# Mutating a nanobody against 5'-nucleotidase SurE

The target was the 5'-nucleotidase SurE from Bacillota.

Target sequence: MRVLLTNDDGFYAEGLQTLYTHIKELAEVIIVAPDQERSAVGHGITMHHPLRAKVVDENENENTAQWMVNGTPADCVKLALEHLIKNNPPDLIISGINRGPNLGSDVLYSGTVSAAIEGSFYKIPSLATSLAGFTKMDFNPAADFVAKNLLSLKELATDSTLNLNFPCSDKNDNFAGYRGVRFTRMGIRTYRNVIEERKDPRGQIYFWMAGEPISCNQEPDTDIQAVDEGYISVTPLHSDFTDLKFLDKYGNCSNKLSII

Starting nanobody, numbered sequentially: EVQLVESGGGTVQPGGSLRLSCEVSGTIFEIIQMGWDRQAPGKQRELVATINSDGETLYADSVKGRFAISRDKDKNTVYLEMNNLKPEDTAVYYCDVLVLNPERPELKFSWGQGTQVTVSS

This is the structural model for those sequences.
Amino acid sequence: MRVLLTNDDGFYAEGLQTLYTHIKELAEVIIVAPDQERSAVGHGITMHHPLRAKVVDENENENTAQWMVNGTPADCVKLALEHLIKNNPPDLIISGINRGPNLGSDVLYSGTVSAAIEGSFYKIPSLATSLAGFTKMDFNPAADFVAKNLLSLKELATDSTLNLNFPCSDKNDNFAGYRGVRFTRMGIRTYRNVIEERKDPRGQIYFWMAGEPISCNQEPDTDIQAVDEGYISVTPLHSDFTDLKFLDKYGNCSNKLSII
Amino acid sequence: EVQLVESGGGTVQPGGSLRLSCEVSGTIFEIIQMGWDRQAPGKQRELVATINSDGETLYADSVKGRFAISRDKDKNTVYLEMNNLKPEDTAVYYCDVLVLNPERPELKFSWGQGTQVTVSS
């Protein structure tokens, strides 16, 4: 079994390196990851600048090589599949483990999720993985779960990209384990105080994009609620944004709109 | 609830063989994955082998070529055939299953109580 690892936190990020340590004894692991953090870039790809890939561990064989790329998470996946490992593609792509959750509508801004979605364009089972929390995070419980379930996660990701969000595990607490795993839908995240106006030392106005999440999601079948209750959230995602319910309802009613 | 009963553990000499079995009973909806973990004294619990619903297998490098996982779908039983046993294989071996509940779209792990395997030199 061959696994491609990537992320949006960068090659040296603790989440990626912890995941690598847990799976390298079970599977052949290839890493193609950004040279620095790429958070909040969405599904961006680099079009107007050259991509450069640097081999990190020259002692690895061609089946376990590691690269840093000066690009987005999606760039890493595309470069790997179109060139670096084109003739020996992976059986599974895992993006993460991200420092911080990718829940609800925040998925649309996630480089972690975008890398996994990029893999699904190539018909390769793909996972996005994220650990909730802010400080003192322990990636080992989440990495252990992914490693133990590699075969099942690959099988479940055959027709959908899976977005996994893990409840927080703190290095200072005895982690009692996850309460279980839920298949979820995306919750709704809302924020307050999104824009902060400030002045620089010269008195010119500038703006920070900020915001605090509002706790308004109460539905038990959502990713946000599952993580809040201590469950691992598994959200199946489509790369095809088509609203099939709309087509079922209005597919034969094109005369409702005027065409010249 | 699911219940797991491991059997087949014991003491063997180096180079010997054992066959572990684990029968899954109780209210079973759908078994997604079966597997074996082990824990040696003073060490962390580690994955040994897994088998999914399609019969694909995954092994830890330390046991590749020596251990074989298999299952009997009709009996809801998973087996671990352990060959060419080494002193470092001495551990408590735990059976595990991953079960889907279709009425509540949740996955749940269940573990057995474990069976002792001792490889004495």
């Amino acid at each position: 079994m061959r696994v491609l690892l990537t992320n949006d936190d960068g090659f040296y990020a603790e989440g990626l390196q912890t995941l690598y340590t847990h799976i390298k004894e079970l599977a052949e692991v290839i890493i193609v990851a950004p040279d620095q953090e790429r958070s909040a870039v969405g599904h961006g790809i680099t079009m107007h600048h050259p991509l450069r890939a640097k081999v990190v561990d020259e002692n690895e064989n061609e089946n376990t090589a590691q690269w840093m790329v000066n690009g987005t998470p999606a760039d890493c996946v595309k470069l790997a599949l179109e060139h670096l490992i084109k003739n020996n593609p992976p059986d599974l792509i895992i993006s993460g483990i991200n420092r911080g959750p990718n829940l609800g509508s925040d998925v649309l801004y996630s480089g972690t999720v975008s890398a996994a979605i990029e893999g699904s364009f190539y018909k390769i089972p793909s996972l996005a993985t994220s650990l909730a929390g802010f400080t003192k995070m322990d990636f080992n419980p989440a990495a252990d779960f992914v490693a133990k379930n590699l075969l099942s996660l690959k099988e479940l990701a055959t027709d959908s990209t899976l977005n996994l969000n893990f409840p927080c595990s703190d290095k200072n607490d005895n982690f009692a384990g996850y309460r279980g795993v839920r298949f979820t839908r995306m919750g709704i995240r809302t924020y307050r105080n999104v824009i902060e106006e400030r002045k620089d030392p010269r008195g010119q106005i500038y703006f920070w994009m900020a915001g605090e999440p509002i706790s308004c999601n109460q539905e038990p079948d959502t990713d946000i609620q599952a993580v809040d209750e201590g469950y691992i959230s598994v959200t199946p995602l489509h790369s095809d944004f088509t609203d099939l319910k709309f087509l079922d309802k209005y597919g034969n009613c094109s005369n409702k709109l005027s065409i010249i | 609830e699911v219940q797991l009963v491991e059997s087949g553990g014991g003491t063997v000499q180096p180079g010997g063989s054992l066959r572990l079995s684990c029968e899954v009973s109780g209210t079973i909806f759908e078994i997604i994955q079966m597997g074996w973990d082990r824990q040696a004294p003073g060490k962390q619990r580690e994955l040994v082998a897994t088998i999914n619903s399609d019969g694909e297998t995954l092994y830890a490098d330390s046991v590749k070529g020596r251990f074989a996982i298999s299952r009997d779908k009709d009996k809801n039983t998973v087996y671990l055939e352990m060959n060419n046993l080494k002193p470092e294989d001495t551990a408590v071996y735990y059976c595990d299953v991953l079960v889907l509940n279709p009425e509540r779209p949740e996955l749940k792990f269940s573990w057995g109580q474990g069976t002792q395997v001792t490889v004495s030199s």

All structures and binding outcomes described here were computed rather than measured.

## Ser53 to Asp

The binder with Ser53 to Asp was predicted to underperform the template, meaning the best design so far, here the starting nanobody. In CDR2, Ser53 had hydrogen-bonded to the target's Glu155. Aspartate instead placed a negative charge beside that glutamate, which probably repelled it.

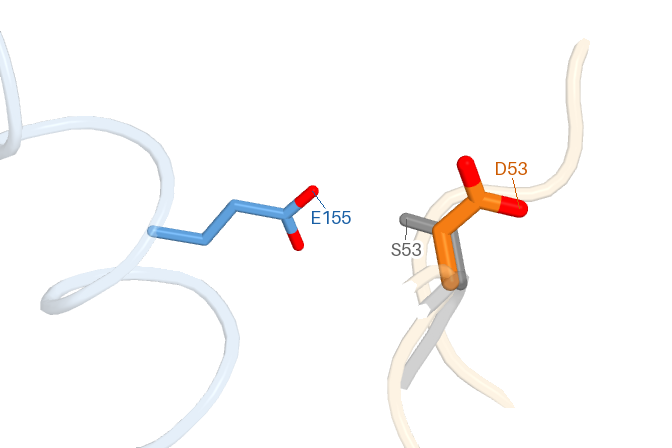
Ser53 to Asp beside Glu155, with the old side chain gray, the new one orange and the target residue blue. These views use one predicted model apiece and draw its polar contacts as dashes; some don't hold up in repeat predictions, and the text doesn't count them.

## Glu106 to Arg and Leu107 to Asn

Binding was modelled for Glu106 to Arg with Leu107 to Asn, which hurt it greatly. In CDR3, Glu106 had formed a salt bridge with target Arg182, while Leu107 lay against Val181 and Phe183. The variant could not be placed reliably. Either the reversed charge or a polar amide at a hydrophobic contact could have been responsible.

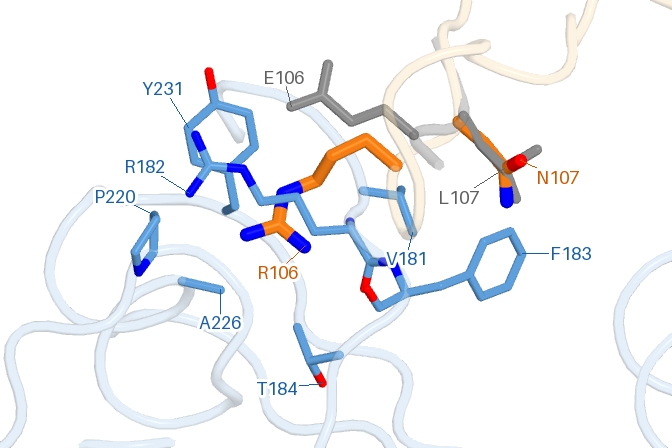
Glu106 to Arg and Leu107 to Asn, laid onto the template's pose near target Val181, Arg182 and Phe183.

## Ser53 to Gly and Glu56 to Tyr

Versus the template, Ser53 to Gly with Glu56 to Tyr was predicted to bind far worse. No dependable binding mode emerged. These CDR2 mutations removed both the hydroxyl that bonded to target Glu155 and the carboxylate that paired with target Lys154, so their effects could not be separated.

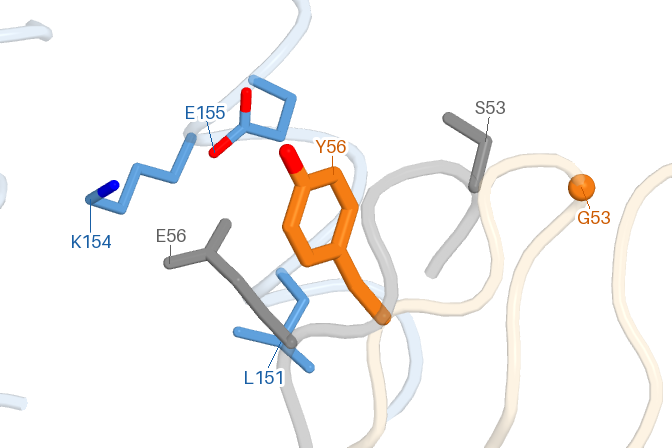
Ser53 to Gly and Glu56 to Tyr, with target Leu151, Lys154 and Glu155.

## Ser53 to Asp and Leu58 to Phe

The binder with Ser53 to Asp and Leu58 to Phe fell far below the template in predicted binding. Leu58, in CDR2, had nestled among target Met1, Leu26, Leu150 and Leu151. The variant's placement was uncertain, but it fared worse than Asp53 alone, suggesting that the aromatic ring fitted this patch poorly.

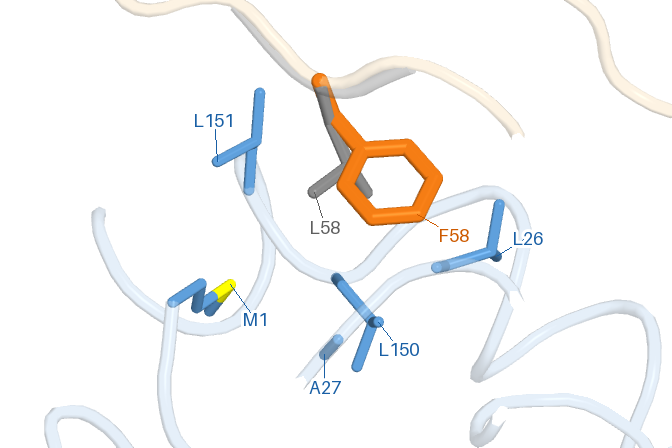
Leu58 to Phe, laid onto the template's pose near target Met1, Leu26, Leu150 and Leu151.

## Gln33 to Ser and Leu107 to Trp

Binding was computed for Gln33 to Ser with Leu107 to Trp, which weakened it sharply and left no convincing complex. Gln33, in CDR1, had hydrogen-bonded to the target's Ser152 and Lys148 backbone. Serine may have been too short to reach them, or tryptophan too bulky for the space by target Val181 and Phe183.

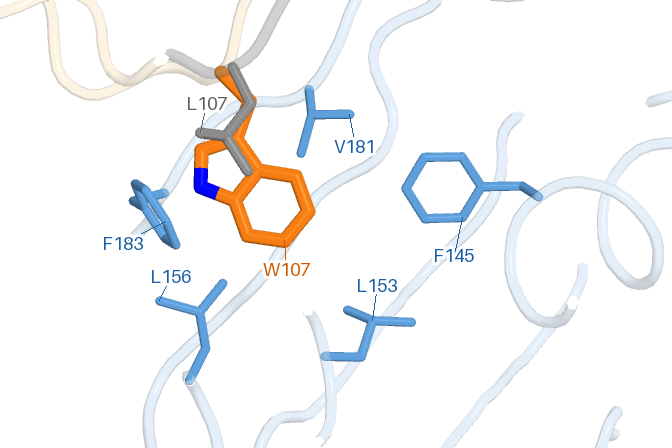
Leu107 to Trp, with target Phe145, Leu153, Leu156, Val181 and Phe183.

## Gln33 to Arg

Compared with the template, Gln33 to Arg was expected to bind much worse. The binder's orientation became uncertain. Arginine is longer than glutamine and positively charged, so it plausibly disrupted the amide's hydrogen bonds and sat poorly near target Lys148.

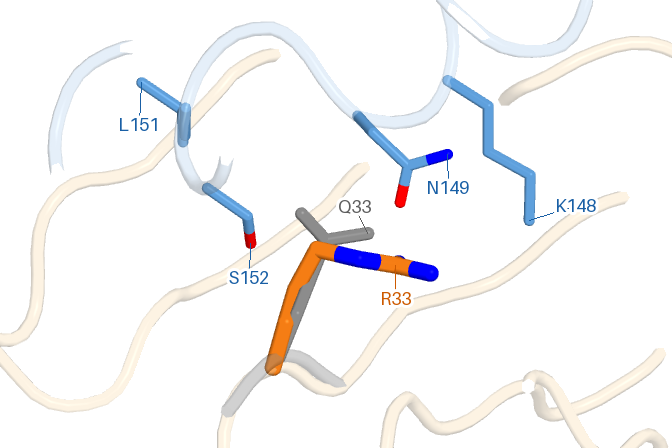
Gln33 to Arg, laid onto the template's pose near target Lys148, Asn149, Leu151 and Ser152.

## Thr50 to Ile

The binder with Thr50 to Ile was predicted to trail the template by a wide margin. Thr50, in CDR2, had only grazed target Lys148 and Leu151, and the variant gave no trustworthy arrangement. Such light contacts did not explain so large a loss.

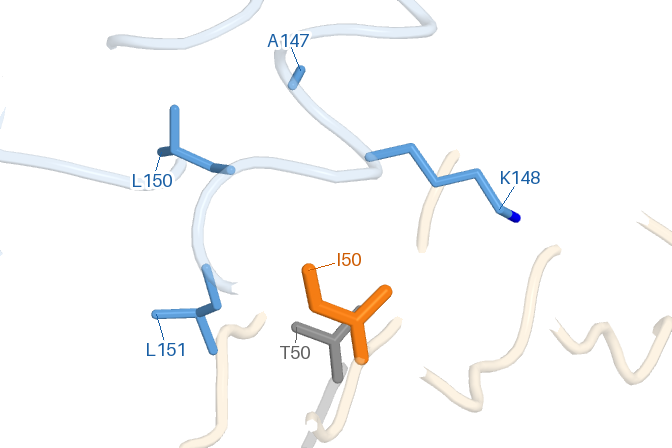
Thr50 to Ile, with target Ala147, Lys148, Leu150 and Leu151.

## Pro105 to Ala

Binding was modelled for Pro105 to Ala, which helped it greatly. In CDR3, alanine kept proline's backbone hydrogen bond to target Phe183 but gave up its packing there, and binder Leu100 now settled against that residue. Binder Asn52 meanwhile eased away from target Leu151. Removing proline's rigid ring may have let the loop seat more comfortably. This variant became the template.

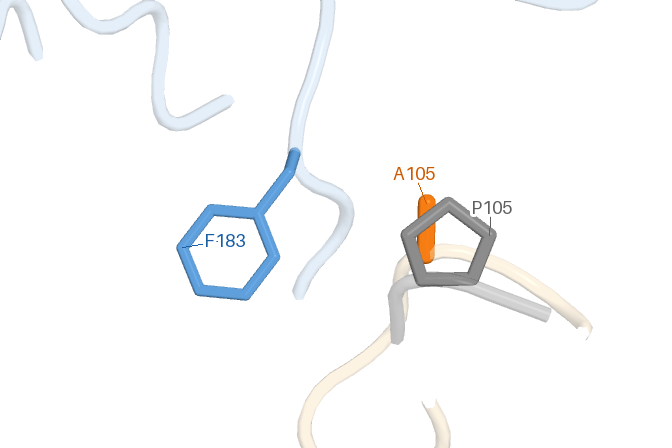
Pro105 to Ala, with target Phe183.

## Tyr59 to His and Leu100 to Glu

Versus the new template, Tyr59 to His with Leu100 to Glu was predicted to bind far worse. In CDR2, histidine only skimmed target Glu25 and Leu26, as tyrosine had. In CDR3, Glu100 lost leucine's contact with target Phe183, although binder Asn52 regained its packing against Leu151. Trading a hydrophobic contact for a charge seemed the likelier cause, but neither mutation was tested alone.

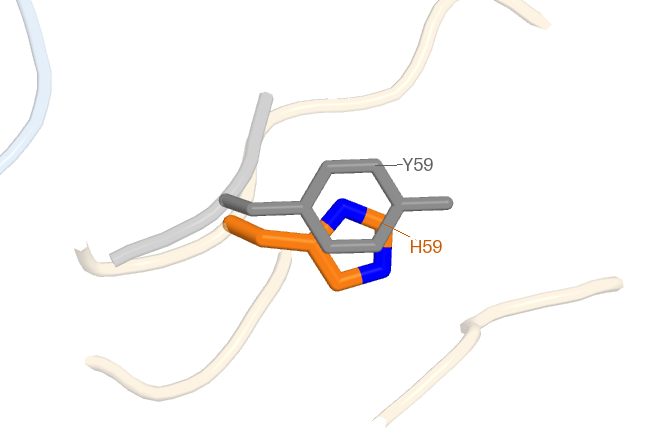
Tyr59 to His, with no target residue near enough to draw.

## Asn52 to Thr and Leu107 to Met

The binder with Asn52 to Thr and Leu107 to Met was predicted to outbind the template. In CDR2, Thr52 pressed against target Leu151 and Glu155, which asparagine had only brushed, and hydrogen-bonded to Glu155. Met107 kept leucine's contacts, including a backbone hydrogen bond to target Val181, and its longer, flexible chain also reached Leu156.

Together these gains apparently outweighed the loss of binder Ser53's hydrogen bond and of the salt bridge from binder Asp96 to target Lys148. Both mutations were carried forward.

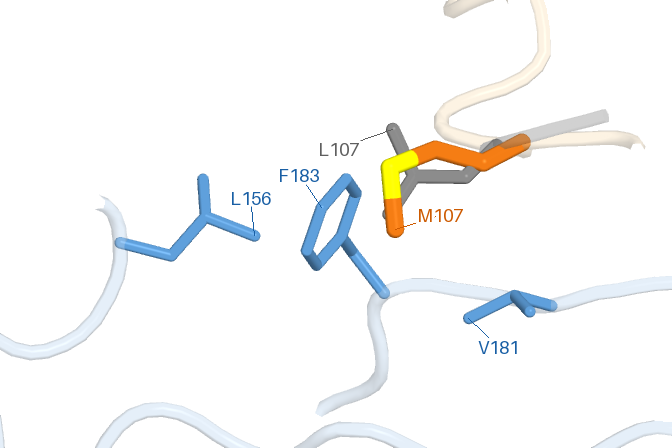
Leu107 to Met, with target Leu156, Val181 and Phe183.

## Ile32 to Met and Lys108 to Asn

Binding was computed for Ile32 to Met with Lys108 to Asn, which improved it. In CDR1, Ile32 had scarcely met target Ser152, whereas Met32 rested on Leu156. In CDR3, Lys108 had lacked a lasting partner, and Asn108 only skirted target Arg179 and Gly180. Binder Gln33 and Glu56 also gained packing against target Asn149 and Leu151, respectively. Added hydrophobic cover on Leu156 was a plausible cause, though it was not isolated. Both mutations joined the template.

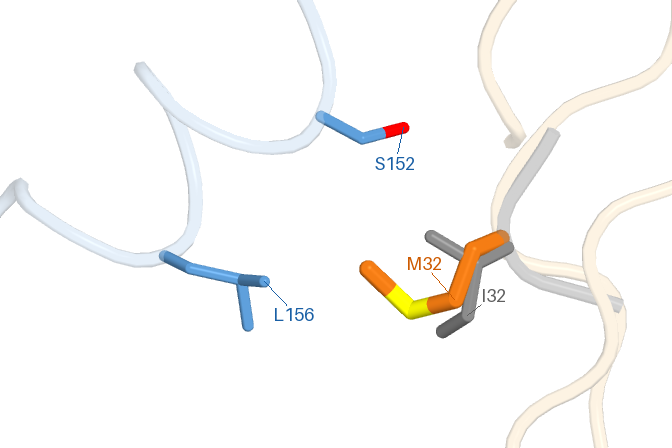
Ile32 to Met, with target Ser152 and Leu156.

## Glu56 to Leu and Leu58 to Gly

Against the template, Glu56 to Leu with Leu58 to Gly was expected to bind far worse, and no reliable complex emerged. Leucine could not replace the salt bridge to target Lys154, and glycine offered no side chain to the hydrophobic patch around target Leu26 and Leu150. Either loss may have sufficed.

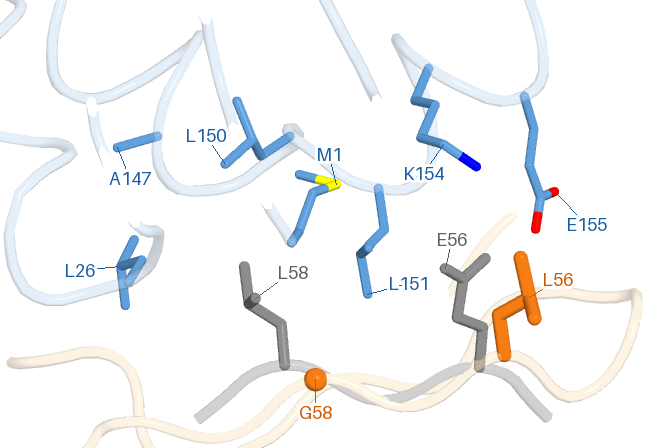
Glu56 to Leu and Leu58 to Gly, with target Met1, Leu26, Leu150, Leu151 and Lys154.

## Leu58 to Pro

The binder with Leu58 to Pro was predicted to underperform the template severely. Its position on the target was unresolved. Proline lacks leucine's reach and constrains the backbone, so it probably left the same patch unfilled or distorted CDR2.

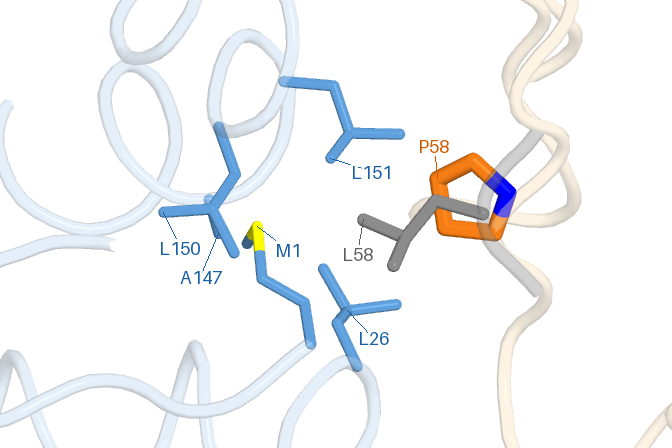
Leu58 to Pro, with target Met1, Leu26, Leu150 and Leu151.

## Glu30 to Ile and Asp54 to Lys

Binding was modelled for Glu30 to Ile with Asp54 to Lys, which neither helped nor hurt appreciably. Position 30, in CDR1, made no persistent target contact in either form. In CDR2, Lys54 replaced a like-charge approach to target Glu155 with packing and a salt bridge. The contacts did not explain why this brought no net gain, and the template was retained.

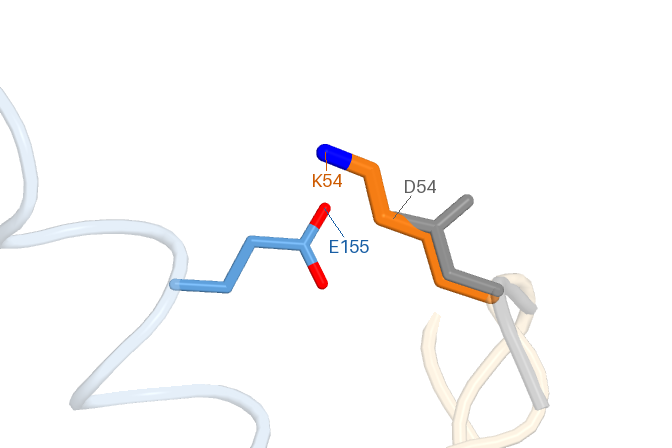
Asp54 to Lys, with target Glu155.

## The resulting design

The best design combined Ile32 to Met, Asn52 to Thr, Pro105 to Ala, Leu107 to Met and Lys108 to Asn. It was predicted to bind far better than the starting nanobody, with a confidently modelled interface. In that model, binder Asp96 again paired with target Lys148, while binder Thr52 retained only its packing against Leu151.

Final sequence: EVQLVESGGGTVQPGGSLRLSCEVSGTIFEIMQMGWDRQAPGKQRELVATITSDGETLYADSVKGRFAISRDKDKNTVYLEMNNLKPEDTAVYYCDVLVLNPERAEMNFSWGQGTQVTVSS

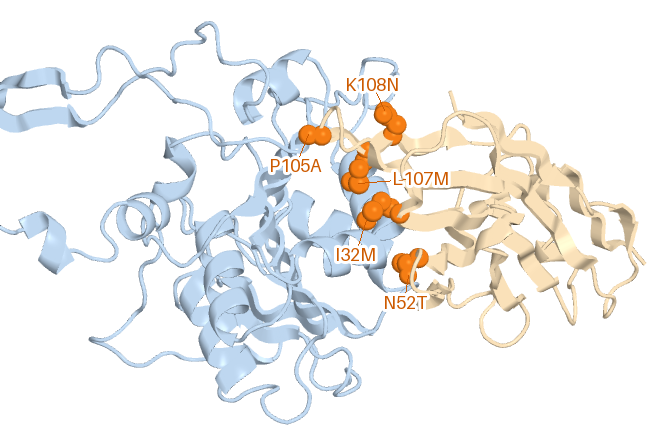
The final complex, with the target pale blue, the binder pale orange and the mutated side chains as orange spheres.

## What the target wanted from a binder

The predictions favored aliphatic side chains over the target's hydrophobic patches: binder Leu58 against Met1, Leu26, Leu150 and Leu151, binder Leu100 against Phe183, and methionines at 32 and 107 reaching Leu156. Binder positions 105 and 107 bonded through their backbones to the target strand bearing Val181 and Phe183, and alanine at 105 gave the clearest single gain.

The favored polar contacts came from a neutral amide at binder position 33 and from acids facing the target's basic residues: Asp37 and Asp96 at Lys148, Glu56 at Lys154, and Glu106 at Arg182.

The predictions disfavored Arg33, Ile50, Asp53 and Pro58 in the binder. Paired mutations also cautioned, less specifically, against resizing Leu58, putting an acid at 100, placing asparagine or tryptophan at 107, and giving up the acids at 56 and 106.